Mutating a minibinder against Mesorhizobium inorganic diphosphatase

The binder covers a surface of Mesorhizobium inorganic diphosphatase formed mainly by two helices and nearby loops. One helix, near the N-terminus, offers hydrophobic side chains, while the other, near the C-terminus, is rich in arginine. The binder itself has three helices and 74 residues. All structures and effects on binding here are computational predictions, not measurements.

Target sequence: MSSPGSSTATPTARSTISCLGSTSTSSSSRLWPKNTAYTTSKGRIRVVVETPRGTEAKLTYKPKKKLFEYTRPLPAGLAYPYDWGFLPSTLGDDGDALDGLVIHEAASAPGVVIKCDLLAALRVMQTENGETVRNDRYVFCPHKQDAHSESLLGENVPDRLRTEIEQFFLASVSGTDKQIEFEGWHDSSQALRNIHRAMRTFERKQRAAGV

Starting binder sequence: SEAERIAEEIVSALREEASNLHDLIFRLLEAILELRELAEEASGEQRRLIREIGERISAVLDEAMREAEEEAAQ

The two are predicted to dock like this:
Amino acid sequence: MSSPGSSTATPTARSTISCLGSTSTSSSSRLWPKNTAYTTSKGRIRVVVETPRGTEAKLTYKPKKKLFEYTRPLPAGLAYPYDWGFLPSTLGDDGDALDGLVIHEAASAPGVVIKCDLLAALRVMQTENGETVRNDRYVFCPHKQDAHSESLLGENVPDRLRTEIEQFFLASVSGTDKQIEFEGWHDSSQALRNIHRAMRTFERKQRAAGV
Amino acid sequence: SEAERIAEEIVSALREEASNLHDLIFRLLEAILELRELAEEASGEQRRLIREIGERISAVLDEAMREAEEEAAQ
């Protein structure tokens, strides 16, 4: 008869971290995502929707107020072609969280969190009031947990969809004081490394603020 | 030190749990952010302990990110 050798459970990272917390803090509930919510969950990137697919106005999350606000209408006849939002716990060159577009066949709602697979990033330089900054558009699809299901897009964003996305963003700034210029696309590997950097930048800013 | 021991335990577990370098980087970032949330709710010596643990893990994260950039430059 063989017994397992040492059967003592090895602590997981989660269990070790949990031991540092108070048991009374686990019951807090939130209506809206925190600024410090994790970017990933079990290796999947989370996107918090700001402006759902089909919406004819731009809606924006205001972290200090913890509310979604109406920002402006889109040009007449234009609507977001897919869910649009941000990656929590990231900080981009424009001083805001990284932007994400989630390609799927439905619309969600402001504040909905979608667990996603990263497909690519559209490289964007944005000029406003004479100041130019990088403001890339990260492109995702929802993660499918069902091993029987295949991804709708596979591992890439098809050329037709890339054109659609580019045309939308160009149209969305028409008649505004913003100008955007595209520099091509990053594949998922480079886009992922850029997300890592934005997460590290966010973490460093939080540390500097004494948090 | 207590902080060093706990940080090493967390990092060792994360290395074992991660499937590759990129996954390790995400796990390290998640751990640091979770520790920061815990520190916000803690006070006194416990808060200082949690912050020191996070600083030690941050050093590991910086090394891992440097490694990933070096690999991409190949």

Each round mutates the working design, the best binder so far. Residues belong to the binder unless identified as the target's.

What happens when E34F and D62W are made in the starting binder?

The predicted effect is strongly negative, and neither is kept. E34 only grazes target I17 and Y38, but D62 forms salt bridges with target R200 and R204, which tryptophan cannot replace. Losing that charge is a plausible cause, although the variant has no reliable pose to inspect.

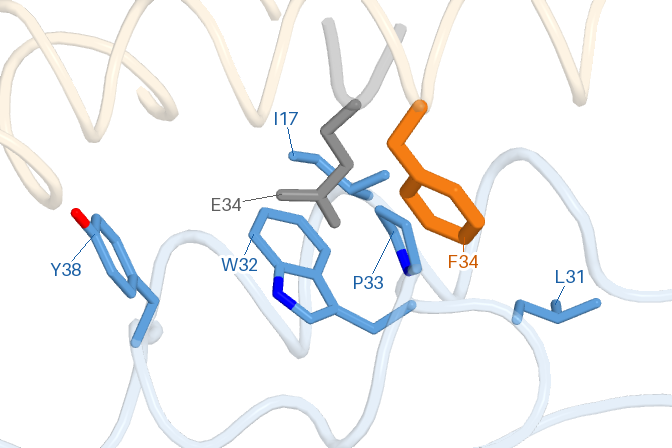
E34F is shown near target I17, W32 and Y38, with the old side chain gray, the new one orange and target residues blue. The close-ups each come from a single predicted structure, whose polar contacts are dashed; the discussion ignores those that don't recur across predictions.

How does E34F fare alongside D62K?

This pair scores far below the working design and cannot be placed with confidence. Lysine would put a positive charge beside target R200 and R204, where repulsion is likely. Both rounds include E34F, however, so the phenylalanine could also be responsible.

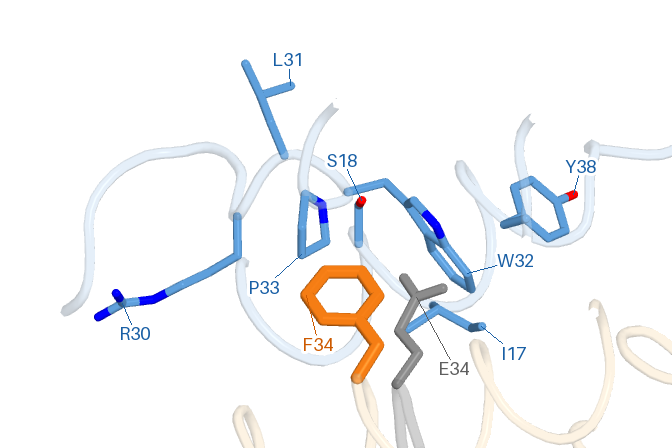
E34F appears with target I17, R30, W32 and Y38.

What do E30V and S58A do?

They are predicted to be neutral and are not carried forward. V30 gives up the glutamate's packing against target Y38 and its hydrogen bond to target T40, while A58 loses the serine's hydrogen bond to target R207. These bonds seem to contribute little on balance.

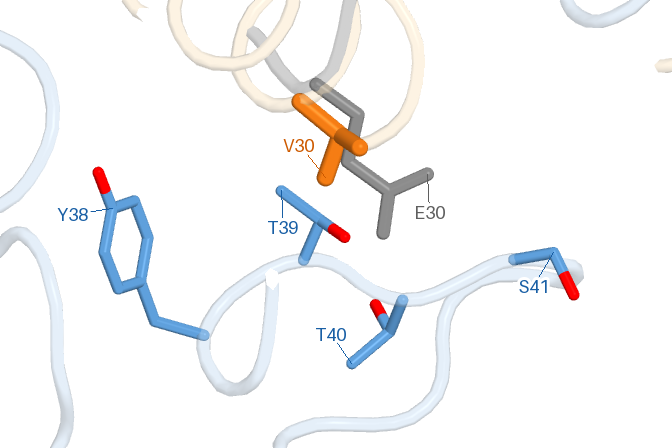
E30V is shown beside target Y38, T39, T40 and S41.

What comes of E9V with F26Y?

The pair is predicted to be deleterious and is dropped. Valine cannot keep E9's hydrogen bond to target T16, and tyrosine adds a hydroxyl where F26 sits among largely hydrophobic neighbours, including target I45, L192 and M199. Either could matter, but the new pose is uncertain.

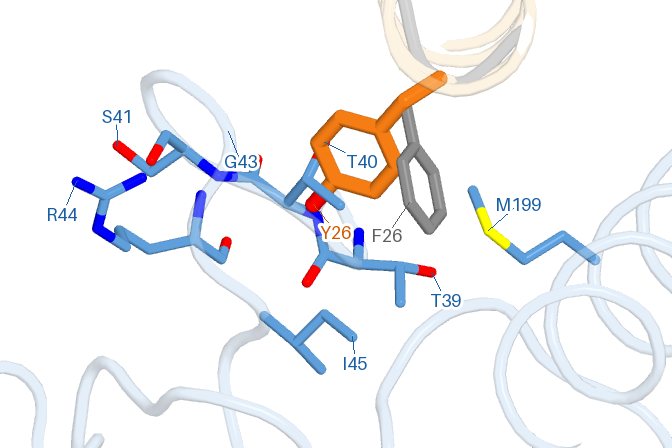
F26Y is overlaid on the earlier pose near target T40, I45 and M199.

How does the binder respond to L33F and S58A?

The predicted effect is positive, and this becomes the working design. L33, on the second helix, rests against target Y38 alone, whereas the larger ring also reaches target S89, F202 and E203. A58 again loses the hydrogen bond to target R207. Broader aromatic packing is the likelier source of the gain, though L33F is not tested alone.

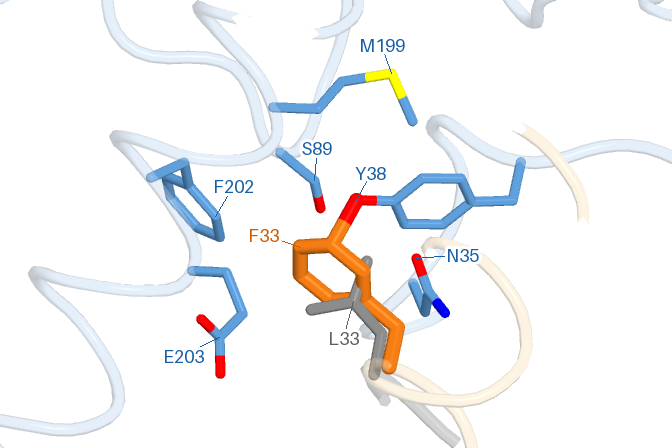
L33F is shown among target Y38, S89, F202 and E203.

What follows from Q46R and L61A on the third helix?

The variant scores above the working design, and both mutations stay. R46 hydrogen-bonds to the backbone of target L20 just as glutamine does, and A61 gives up a marginal contact with target R200. Elsewhere, L29 gains packing against target R200, and E69 against target R193. The mutated residues' own contacts do not explain the improvement.

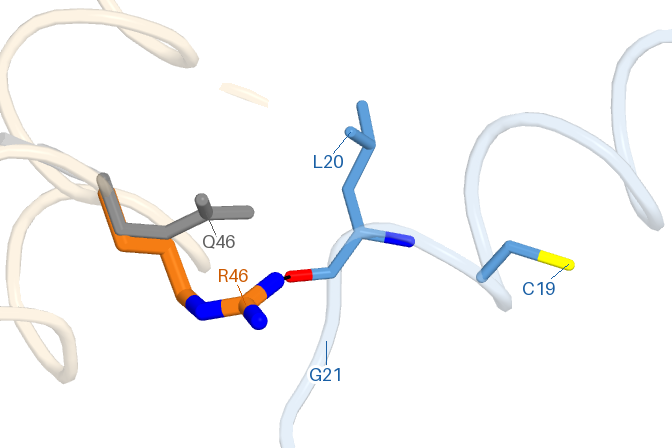
Q46R appears beside target C19, L20 and G21.

What is the effect of R36P with A58G?

It is predicted to be negative, so the working design stands. P36 loses the arginine's contact with target Q206. G58 gains a backbone hydrogen bond to target R200, but F26 and L35 lose packing against target T40 and I17, respectively. Proline and glycine both tend to destabilize helices, which may contribute.

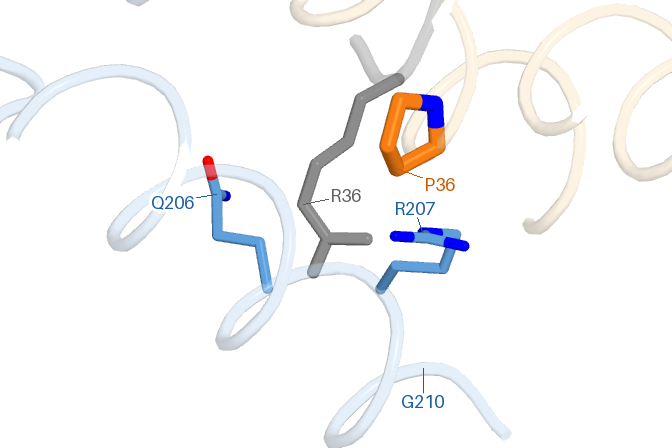
R36P is shown near target Q206, R207 and G210.

How do H22N and A59D fare together?

They are predicted to be beneficial and are both adopted. N22 trades the histidine's packing against target L192 and R193 for a hydrogen bond to that arginine. D59 forms a salt bridge with target R200, where alanine has no lasting contact. The binder also shifts, bringing I25 and L29 against target R193. Both new side chains suit an arginine-rich helix, and their contributions cannot be separated.

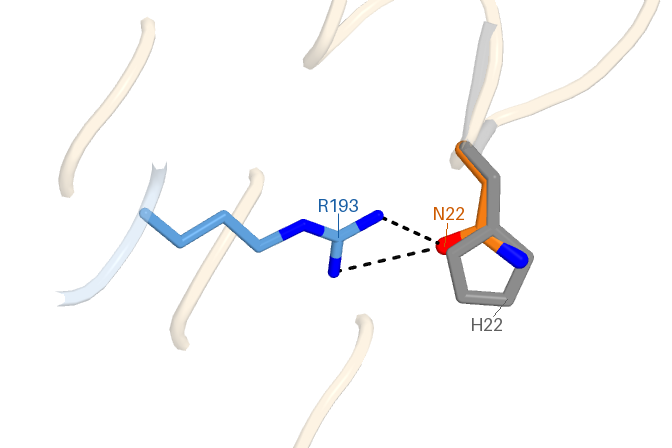
H22N is shown with target R193, the old binder overlaid on the new pose.

What do I6L and E17K do on the first helix?

The variant scores about level with the working design and is set aside. I6 packs against target L20, which leucine only brushes, and K17 loses the glutamate's faint contact with target T12 and A13. A new salt bridge between E37 and target K115 may offset these losses.

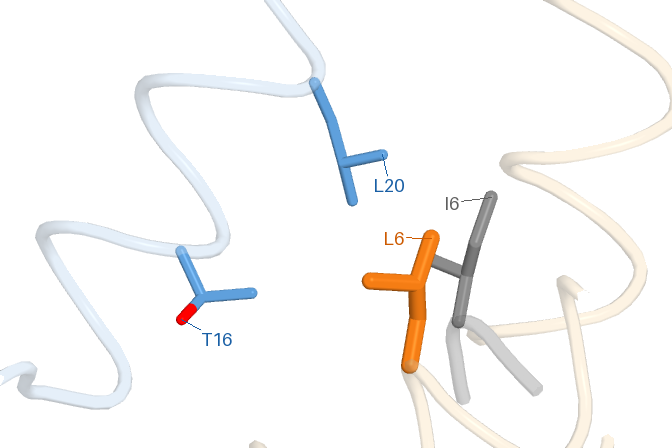
I6L appears next to target T16 and L20.

What happens with A13M and R36A?

This pair scores below the working design and is not kept. M13 extends its packing to target P11, but A36 loses the arginine's contact with target M199 and its salt bridge to target E203. The binder shifts, and N22 loses its hydrogen bond to target R193. The lost contacts may outweigh the added packing.

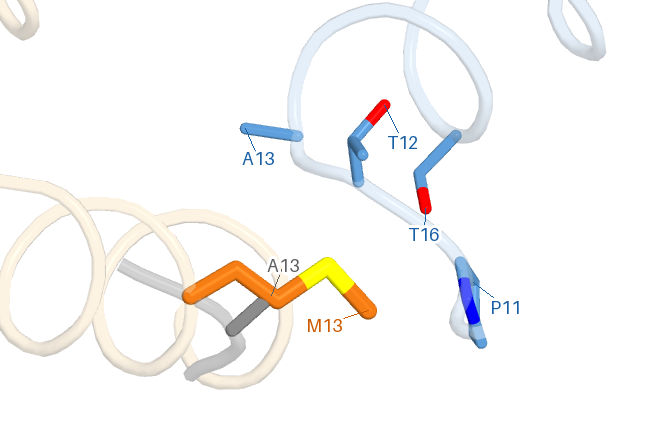
Binder mutation A13M is shown against target P11, T12, A13 and T16.

Where do L38G and E55R lead?

The predicted effect is negative, and both are discarded. Glycine removes the side chain that lies against target I17 and G21, while R55 replaces a salt bridge to target R207 with a glancing contact between like charges. The pose moves, and I6 leaves target L20. Both target helices lose contacts, so either mutation could be the cause.

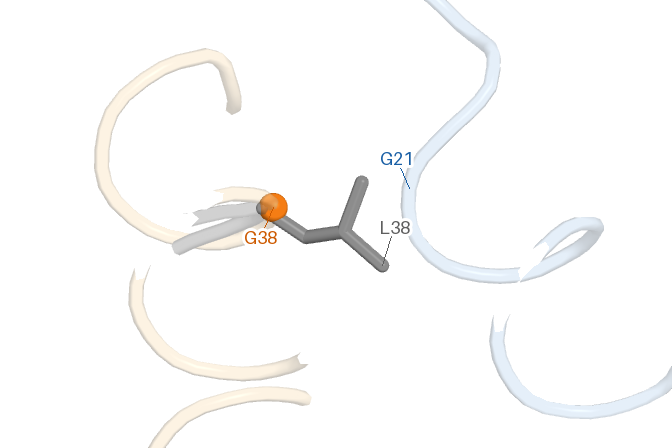
L38G is shown near target G21, the old binder overlaid on the new pose.

How does the binder take M65W and E69Q?

They are predicted to be strongly deleterious and are left out. M65 lies across target R193, H196 and R197, and E69 forms a salt bridge with target R197. A rigid ring may not fit where flexible methionine does, and glutamine lacks the charge, but there is no dependable pose to confirm either idea.

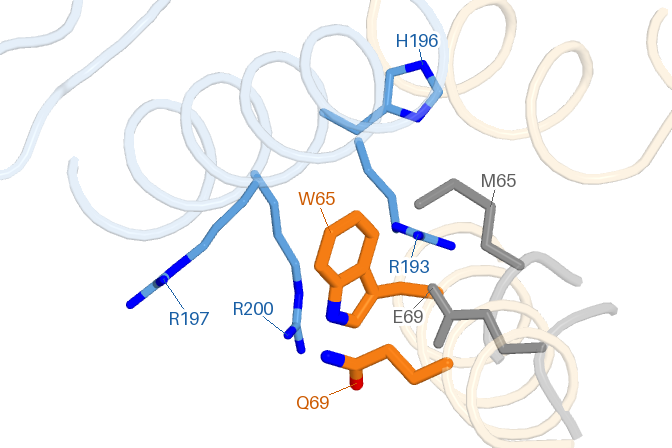
M65W and E69Q appear with target R193, H196, R197 and R200.

What results from I10H and D62E?

The variant scores far below the working design, which stays. H10 keeps contact with target I17 but exchanges target T16 for W32. E62 retains its bonds to target H196 and R200 but loses the salt bridge to target R204. The binder shifts, and R46 loses its hydrogen bond to target L20. A polar ring at 10, a longer acid at 62, or both may upset the fit.

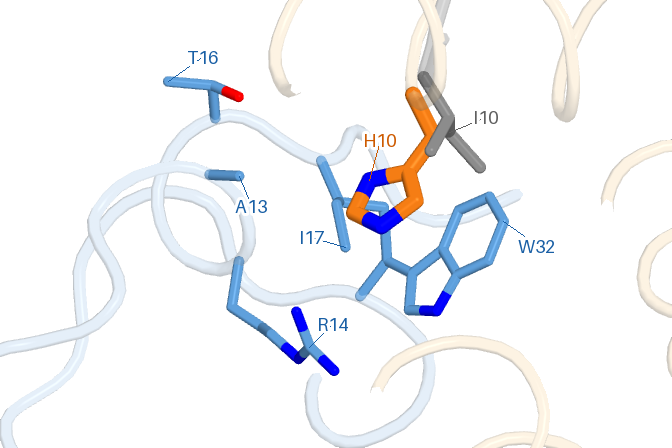
I10H is shown among target A13, T16, I17 and W32.

What about L29Y with A61K?

The predicted effect is strongly negative, and the pair is rejected. L29 nestles against target L192, R193 and H196, where tyrosine may be too bulky. A61 just reaches target H196, so lysine would add positive charge near an already basic helix. Without a trustworthy pose, both explanations are tentative.

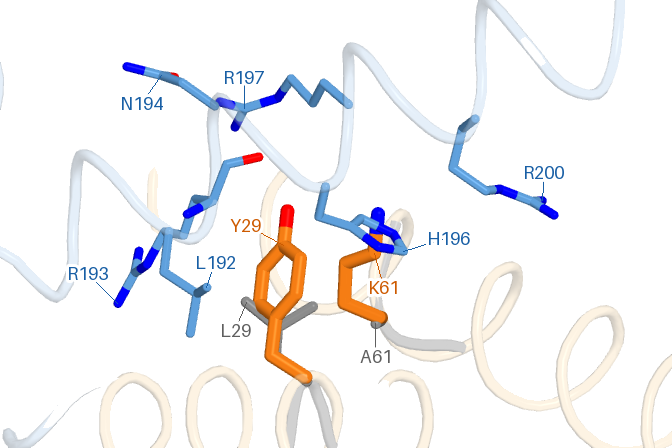
L29Y and A61K are overlaid on the earlier pose near target L192, R193, H196 and R200.

How do A58E and D59E perform?

They score far below the working design and are dropped. E58 only skims target R200, against which alanine packs, and E59 loses the aspartate's salt bridge to it. D62 also loses its hydrogen bond to target H196, and M65 its packing against target H196 and R197. Negative charge alone seems insufficient here, with side-chain length and placement also mattering.

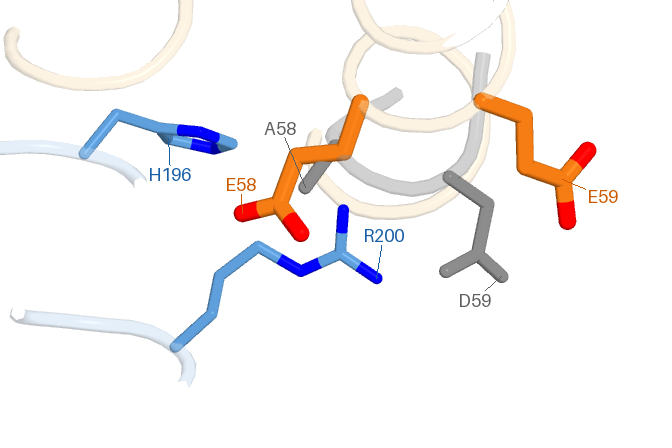
A58E and D59E are shown beside target H196 and R200.

What do F26R and I32S bring?

The pair is predicted to be beneficial and joins the working design. By this stage F26 only grazes target T39, whereas R26 packs against target L153. S32 gives up the isoleucine's contact with target H196. Meanwhile, E30 gains hydrogen bonds to target S151 and the backbone of target L152, and E17 regains one to the backbone of target A13. Engaging the loop around target L152 may explain the gain, though neither mutation is isolated.

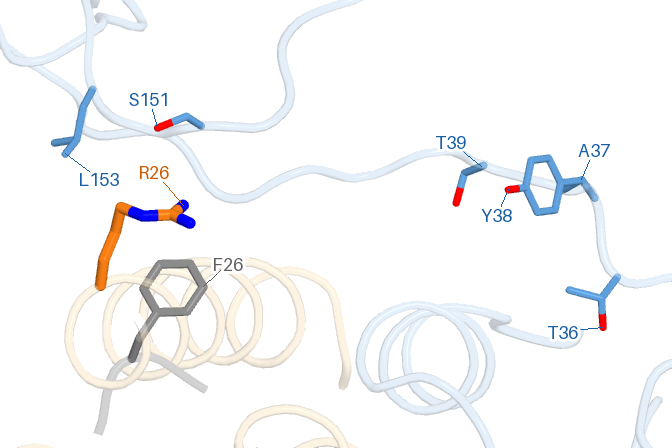
F26R appears with target T39, S151 and L153.

What happens when E55L accompanies A58W?

The predicted effect is strongly negative, and neither is retained. Leucine cannot form E55's salt bridges to target R200 and R207, and tryptophan may crowd the spot where A58 meets target R200. The variant's position on the target is unresolved.

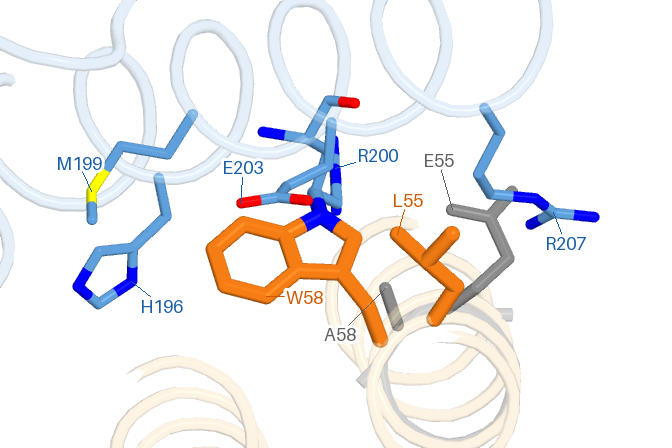
A58W and E55L are shown near target R200, E203 and R207.

How does A58T fare with M65E?

The pair is predicted to be strongly deleterious, leaving the working design unchanged. Threonine adds a branched side chain beside target R200. Glutamate, despite the nearby arginines, may be a poor substitute for methionine's packing across target R193, H196 and R197. No reliable pose emerges to distinguish these possibilities.

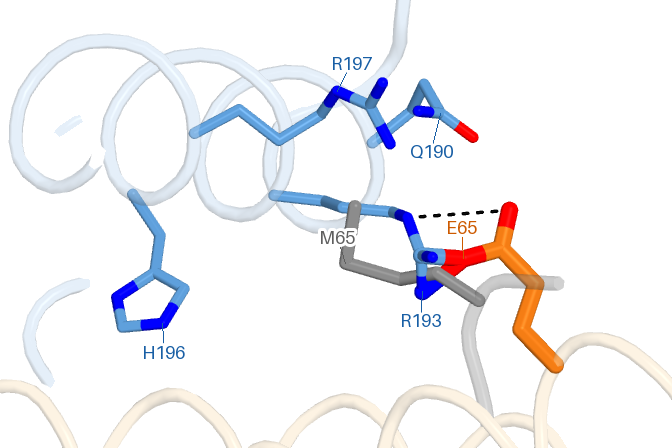
M65E appears with target Q190, R193, H196 and R197.

The best design carries H22N, F26R, I32S, L33F, Q46R, S58A, A59D and L61A. It scores far above the starting binder, and its interface is predicted with confidence.

Its sequence: SEAERIAEEIVSALREEASNLNDLIRRLLEASFELRELAEEASGERRRLIREIGERIADVADEAMREAEEEAAQ

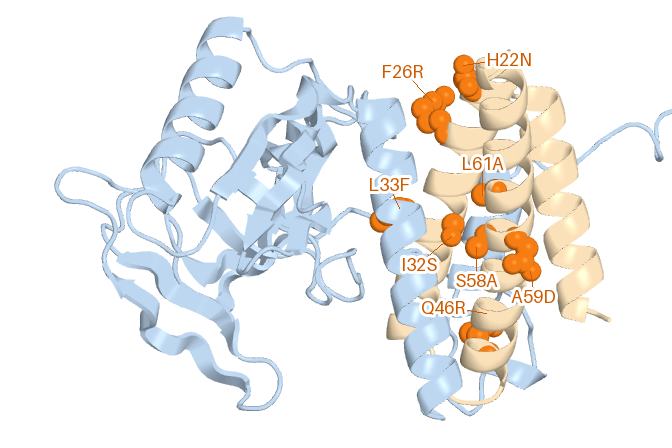
The whole final complex shows the target in pale blue and the binder in pale orange, with side chains that differ from the start as orange spheres.

What does this target want from a binder?

At the target's N-terminal helix, the predictions favor hydrophobic side chains, with I10 and L38 against target I17, and I6, I50 and I53 against target L20. On the binder's second helix, they favor leucine at 29 and an aromatic ring at 33, which ends up among target I45, L152, L192 and M199. Polar residues flank this patch: N22 bonds to target R193, R26 and E30 engage the target's S151 to L153 loop, and R36 pairs with target E203.

On the third helix, the predictions favor the acids E55, D59, D62 and E69 facing the target's arginines at 197, 200, 204 and 207, with a small alanine at 58 and a flexible methionine at 65. Because the mutations come in pairs, individual preferences remain inferences. With that caution, the predictions argue against removing, reversing or lengthening those acids, putting large rings at 29, 58 or 65, and introducing proline or glycine into the contacting helices.